User: An exposed strand edge offers backbone hydrogen bonds, but here it lies among both greasy and charged side chains. How does a minibinder satisfy them all? The target is an IrrE N-terminal-like domain-containing protein.

Target sequence: MQKIIEKADEIRKKYGLDDLCFVAEKLGAKVVEYPLGKIIKEAYFKDLGVIVIDPGLHPYKKRHLIAHGLAHHLFHRNKKVNYFLDQGRCFFKNLDVIKQEREAEVFAAYFLIPKDKLNAILSEEWVKESLDPIPELAEEFQVSEHFMKKRLEFEKMLE

Starting binder: VDFYFRVDTDDEDDRELLLRLAELFEEISEELSEDEDDDDDGGFSSDEIVLAFLDLVRQVQDLSPEEAERAMRRFRRRIRRRRR

Structure prediction before any mutation:
Amino acid sequence: MQKIIEKADEIRKKYGLDDLCFVAEKLGAKVVEYPLGKIIKEAYFKDLGVIVIDPGLHPYKKRHLIAHGLAHHLFHRNKKVNYFLDQGRCFFKNLDVIKQEREAEVFAAYFLIPKDKLNAILSEEWVKESLDPIPELAEEFQVSEHFMKKRLEFEKMLE
Amino acid sequence: VDFYFRVDTDDEDDRELLLRLAELFEEISEELSEDEDDDDDGGFSSDEIVLAFLDLVRQVQDLSPEEAERAMRRFRRRIRRRRR
Repeated sequence: MQKIIEKADEIRKKYGLDDLCFVAEKLGAKVVEYPLGKIIKEAYFKDLGVIVIDPGLHPYKKRHLIAHGLAHHLFHRNKKVNYFLDQGRCFFKNLDVIKQEREAEVFAAYFLIPKDKLNAILSEEWVKESLDPIPELAEEFQVSEHFMKKRLEFEKMLE
Repeated sequence: VDFYFRVDTDDEDDRELLLRLAELFEEISEELSEDEDDDDDGGFSSDEIVLAFLDLVRQVQDLSPEEAERAMRRFRRRIRRRRR
């Protein structure tokens, strides 16, 4: 996981976070918005290097899913993997798929929410005084509250 | 051609539909890989297959399970016809 986090930091430092479609292009991927229906939010086609995002998603969710698709583009492009639902009941064919999704989520979390900025904000008094700082933290980093919770969970688990 | 879906659903019928779609695309992708080794471009390109599959994916989410299965069978037949 440390190499995943280091790659996330490298790319963010080089290209920033202002235009994730631009970042994707620099990495040899293309982000395309295409209606995917009510239940599918993202698709990635590795031979083409195309990340497909549903246009109806909240901008913060789009940021999450673009980063998630970039992780698969960077780390999983040459793997033989049958991707299925990221659901607790939709079983993957093998442990490699589970590991790959975890790697992708770690990349997205550290790419969008840098450790140094997170630690700086967590040190502020308004965070210490808040009963639940997640909503404000999520707004600060322009991510969903669920994504913000996962970023904090990864910090604990990857110490 | 490999792909993945990212979804947010707890509905069992949705999960079954998505598994069926993944099986279909995996089946078609295996057939395309066999043709690509021969450098034969007499059928669908990978781009055309992906776009057709995305259109199928969008359509079946509004269909009953029986209608979705018919649409998927029709799609499979269409792709296989283009191979010859």

Advisor: The starting design lays a strand along target K41 to Y44 and rests two helices against the neighboring surface. Nothing here is measured: all structures and effects on binding are a model's predictions.

User: Does the D8E/S46L variant bind more tightly than the start?

Advisor: Yes, it is predicted to, and it becomes the reference. Binder D8, in the loop after the strand, only grazes the target. The longer glutamate reaches target K61 for a salt bridge and makes a backbone hydrogen bond with target I39. On the second helix, leucine meets target L48 where serine had no lasting contact. Either replacement could explain the gain.

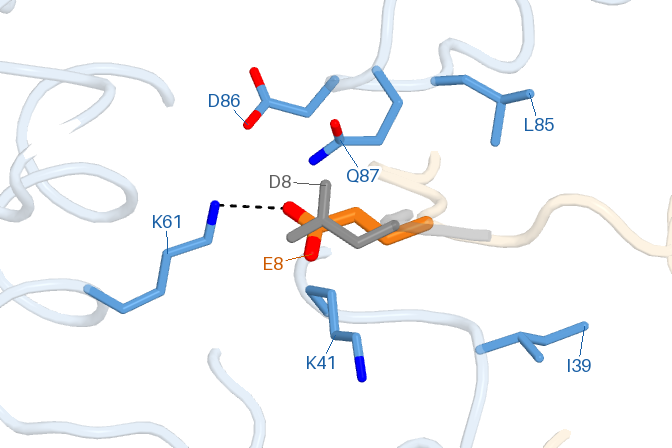
D8E near target I39, K41 and K61, with the old side chain gray, the new one orange and target residues blue. These views use one predicted model apiece and draw its polar contacts as dashes; a bond that most other predictions lack is treated as absent in the text.

User: Were the binder to carry Y4T/L18Q/V50D/L54V, how would it fare?

Advisor: Far worse than the reference, by prediction, with no reliable placement on the target. Binder Y4 normally hydrogen-bonds to target E42 and H68, while the other three cover hydrophobic residues, including target I40 and F45. Shrinking these side chains or making them polar probably dismantles several supports at once.

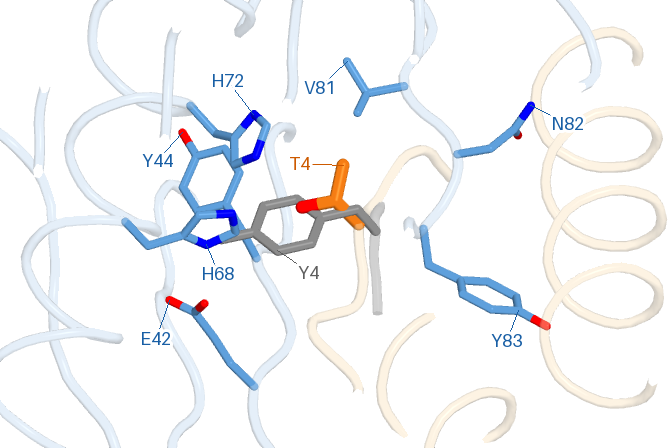
Y4T near target E42, Y44, H68 and H72.

User: Which way does affinity move with F5L/E26A?

Advisor: Predicted affinity stays put, and the reference stands. Leucine on the strand keeps phenylalanine's contacts with target I40 and A43, losing only target F45, so the ring seems dispensable. Binder position 26 has no stable contact either way.

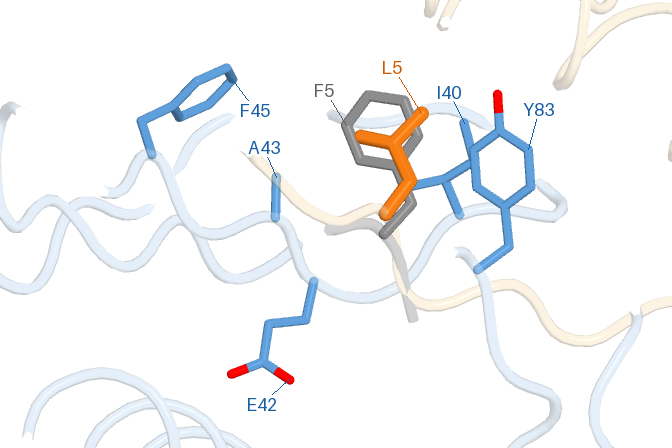
F5L near target I40, A43 and F45.

User: Should V1I/L54Q be avoided?

Advisor: Yes, predicted binding drops sharply, and no dependable binding geometry emerges. Binder V1 is peripheral, whereas L54 lies against target Y34 and F45. A polar amide between those rings is the likelier culprit.

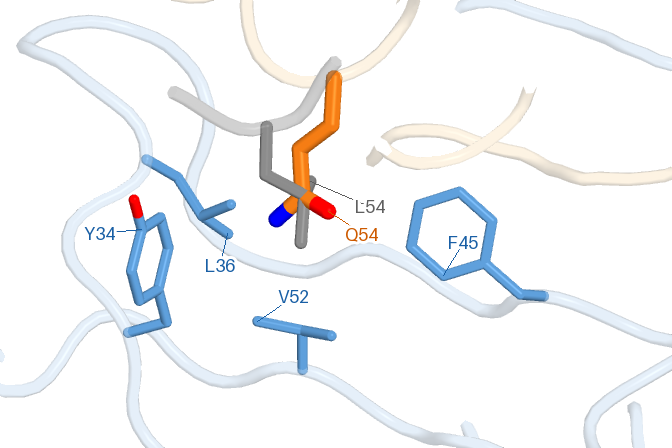
L54Q near target Y34, L36, F45 and V52.

User: Does D2G tighten binding?

Advisor: Yes, in the model, and it is carried forward. Glycine gives up some contact with target K46 but keeps the backbone hydrogen bond to it, while binder V1 gains a hydrogen bond to target D47. Added flexibility may help the chain end settle.

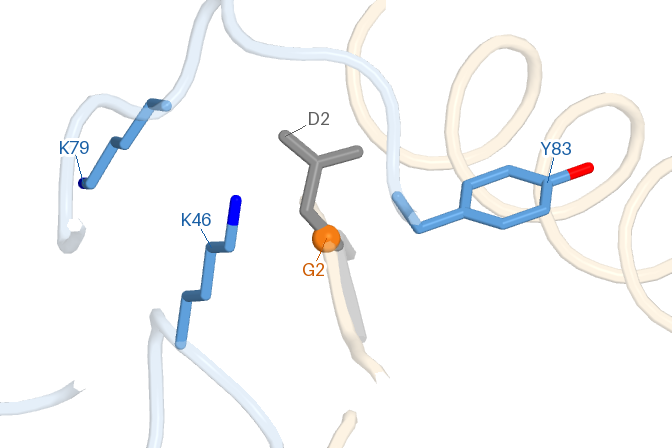
D2G near target K46, K79 and Y83.

User: How would a binder with Y4I/F5L/R6E fare?

Advisor: Likely worse than the reference. The strand stays paired, but isoleucine cannot make tyrosine's hydrogen bonds to target E42 and H68. Reversing binder R6's charge trades a salt bridge with target E105 for proximity to the acidic target D86 and E101. F5L was tolerated earlier, so suspicion falls on the other two.

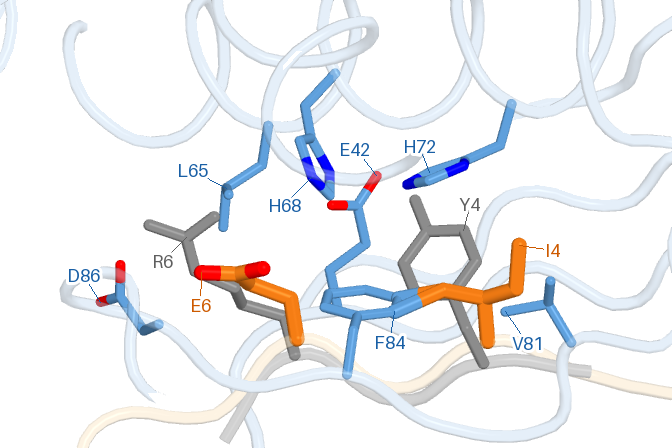
R6E and Y4I near target E42, H68, H72 and D86.

User: Where does F5M/L19Q take affinity?

Advisor: Upward, by prediction, giving a new reference. Flexible methionine keeps target I40 and A43 and exchanges target F45 for F84. Binder positions 3 and 5 now form backbone hydrogen bonds with target Y83 and L85, on the strand's other side. Glutamine on the first helix touches target F92 as leucine did. Neither replacement is tested alone.

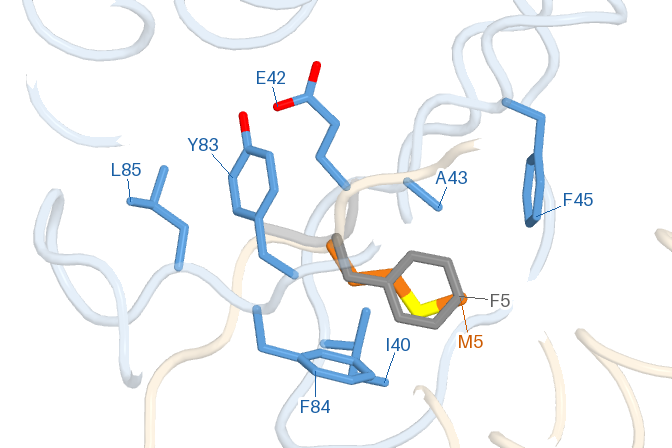
F5M near target I40, A43, Y83, F84 and L85.

User: Is M5L/R15L/A22F/Q61E one to avoid?

Advisor: Yes, computed binding falls. The backbone bonds to target Y83 and L85 disappear, and binder position 15 loses its salt bridge with target D86. The bulky binder F22 meets target N82 and Y83 instead of F84. Binder E61 keeps only one of glutamine's three hydrogen-bond partners in the target's L36 to I39 loop. Any of these could contribute.

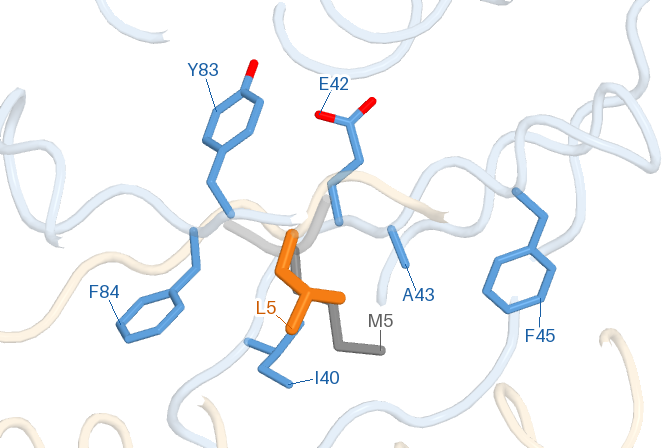
M5L near target I40, A43, Y83 and F84.

User: Does V50A/Q61E bind more tightly than the reference?

Advisor: No, less tightly, according to the model. On the second helix, alanine still touches target F45 but no longer reaches target L48. Glutamate, lacking glutamine's hydrogen-bond donor, bonds only to the backbone of target K38. Both replacements thin the interface.

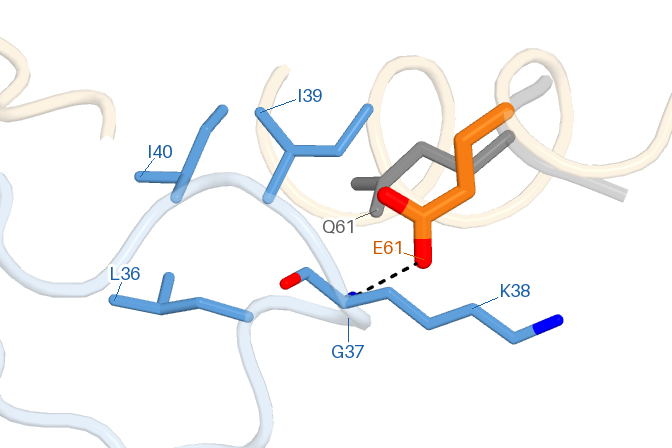
Q61E near target L36, G37, K38 and I39.

User: Suppose the binder carried F3A/D10N/D14E?

Advisor: It would likely fare worse. Binder F3 touches target F45, N82 and F84; alanine loses F84 and the backbone pairing with target V81 and Y83. Binder E14 adds a salt bridge to target K38, and position 10 remains marginal, so the missing ring is the most plausible cause.

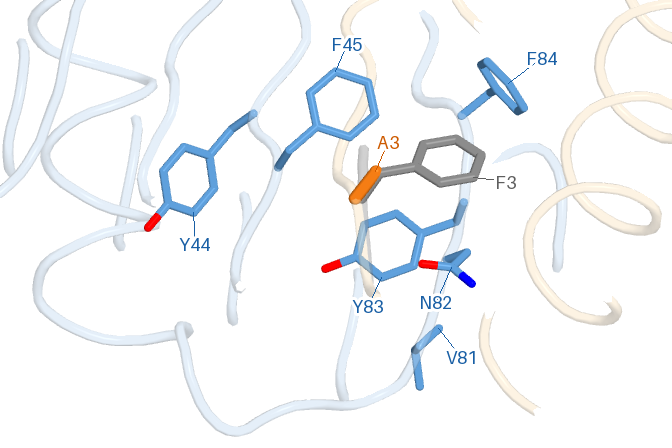
F3A near target F45, V81, N82, Y83 and F84.

User: Which direction does affinity go with D47A/Q61E?

Advisor: Nowhere, by prediction, so the reference stays. Binder position 47 only brushes target L48 either way. Binder E61 again loses hydrogen bonds, apparently at little cost, which suggests that V50A drove the earlier decline of V50A/Q61E.

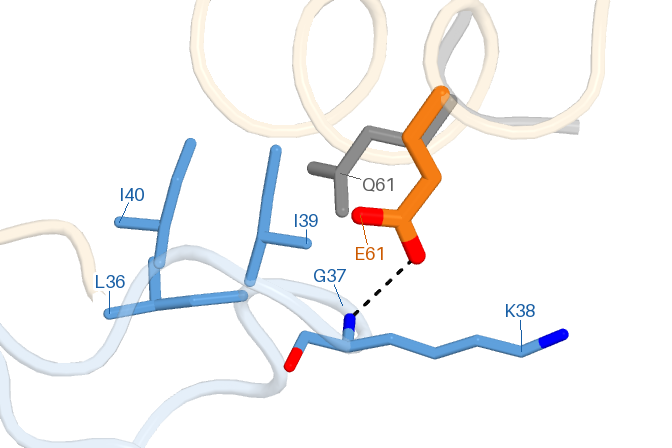
Q61E beside the target loop from L36 to I40.

User: Should E8P/R58L be avoided?

Advisor: Yes, predicted binding falls steeply and the binder shifts position. Proline has neither a charge for target K61 nor a backbone NH to donate, and binder position 8 loses its contacts. Leucine on the second helix keeps target L36 but loses P35. Even the distant backbone bond to target K46 goes, suggesting a disturbance along the whole strand.

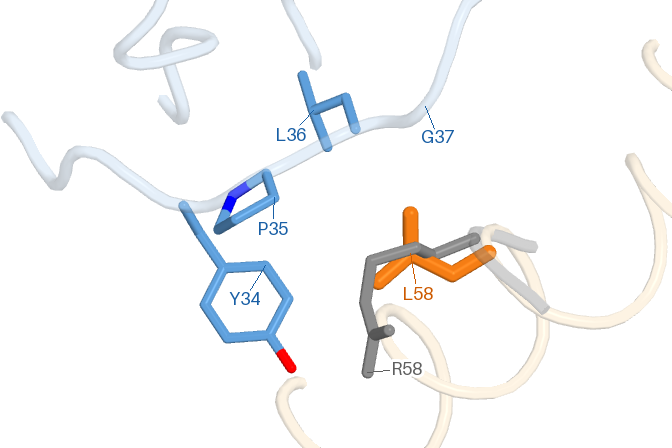
R58L near target Y34, P35, L36 and G37.

User: Is binding tighter with M5L/D14E/L18A?

Advisor: Yes, it is predicted to be, and this becomes the reference. The contacts do not explain why. Binder L5 retains only target I40, E14 touches target I39 as aspartate did, and A18 gives up leucine's contacts with target I40, F84 and F91.

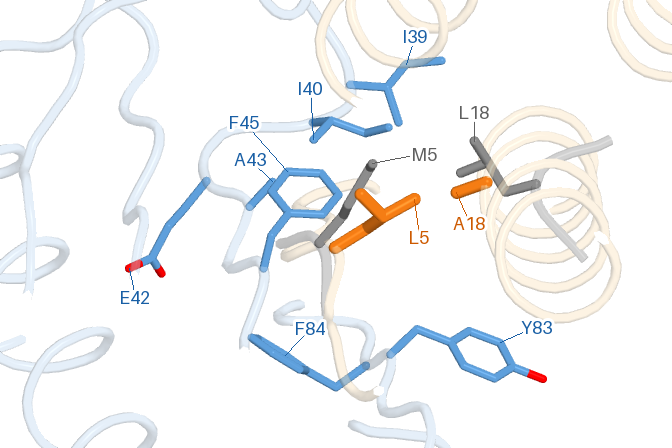
M5L and L18A near target I39, I40, A43 and F84.

User: How would E26A/I28L/D47A/Q61E fare?

Advisor: Likely better than the reference, which it replaces. Binder positions 26 and 28 make no sustained target contact, and 47 loosens its hold on target L48. Binder E61 now hydrogen-bonds to the backbone of target K38 and I39, while binder D55 gains a bond to target Y34 and L54 reaches target L36. The second helix may sit better, but no single replacement earns the credit.

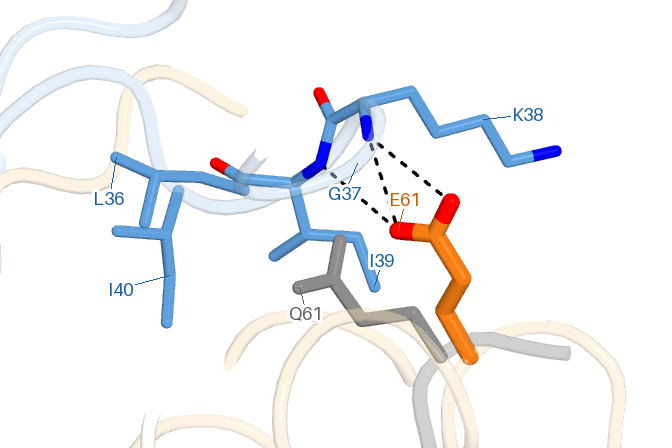
Q61E near target G37, K38, I39 and I40.

User: Which way does V1F/G2S/A18M move affinity?

Advisor: Downward, in the model. Binder F1 touches target D47 but loses valine's backbone bond to target H76. Serine adds a hydrogen bond to target V81, and methionine reaches target I39 and I40. The added contacts do not pay off; losing glycine's flexibility is one possible reason.

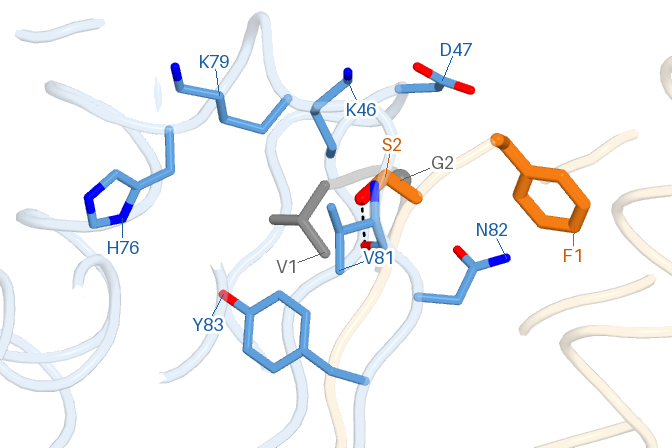
G2S and V1F near target K46, D47, H76 and V81.

User: Should L51I/L54V be avoided?

Advisor: Yes, binding is expected to drop. Binder position 51 loses target Y34, and the shorter V54 keeps target Y34 and L36 but misses F45 and V52. Both new side chains branch close to the backbone, which suits a helix less well and probably fills this hydrophobic patch poorly.

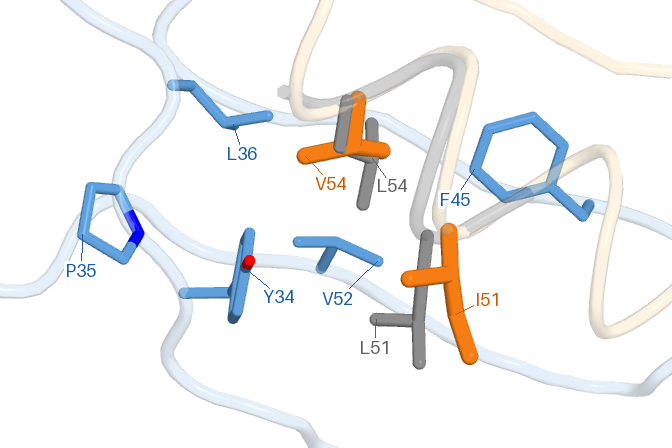
L54V and L51I near target Y34, L36, F45 and V52.

User: Does R6H/A47G/L51F bind more tightly?

Advisor: No, just as tightly by prediction, so the reference remains. Histidine keeps the strand pairing and hydrogen-bonds to target Q87, but loses arginine's salt bridges to target E101 and E105. It also removes a positive charge near target K61, which may compensate. Binder F51 touches target V32 as well as Y34, and position 47 stays peripheral.

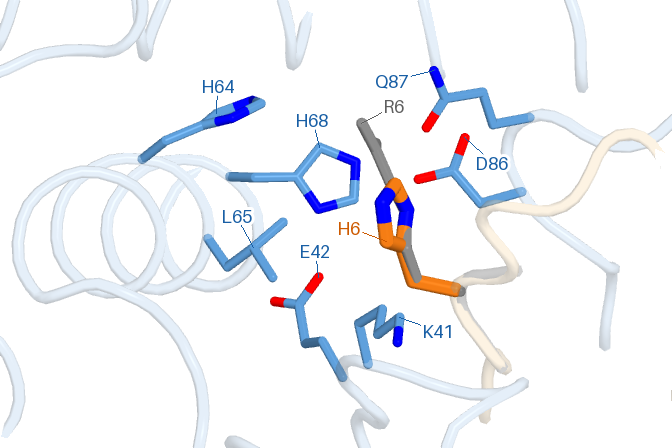
R6H near target K41, E42, L65 and Q87.

User: Were the binder to carry L5W/V7I/E14K/L46I, how would it do?

Advisor: Likely far worse. Tryptophan adds contact with target A43, but binder position 7 loses its backbone bond to target D86, and binder Y4 loses its bonds to target E42 and H68. The larger side chains may push the strand out of place. Binder K14 still touches target I39, while I46 keeps target L48 but loses D47.

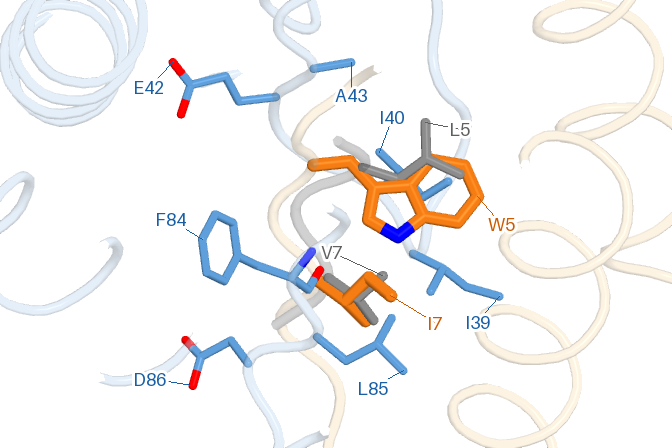
L5W and V7I near target I39, I40, A43, L85 and D86.

User: Which design is best overall?

Advisor: The variant that adds E26A/I28L/D47A/Q61E to the retained replacements. It is predicted to bind far better than the start, with a confidently modelled interface.

Its sequence: VGFYLRVETDDEDERELAQRLAELFAELSEELSEDEDDDDDGGFSLAEIVLAFLDLVRQVEDLSPEEAERAMRRFRRRIRRRRR

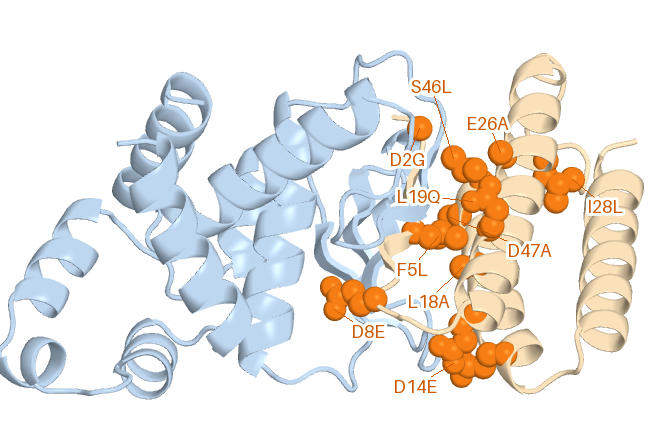
The final complex, with the target pale blue, the binder pale orange and side chains that differ from the start as orange spheres.

User: What does this target want from a binder?

Advisor: The predictions favor a strand paired with target K41 to Y44. On that strand they favor an aromatic ring at binder 3 for target F45, tyrosine at 4 for target E42 and H68, and leucine or methionine at 5 for target I40. Arginine or histidine suits binder 6, with glycine at 2 and glutamate at 8, facing target K61, flanking the strand.

On the second helix, they favor hydrophobic side chains, L46, V50, L51 or F51, and especially L54, over target Y34, F45 and L48. Glutamine or glutamate at binder 61 can hydrogen-bond to the target loop around K38.

They disfavor polar or smaller residues at binder 50 and 54, loss of the rings at 3 and 4, an acid at 6, tryptophan at 5 and proline at 8. Each of those cautions is an inference from variants carrying several replacements.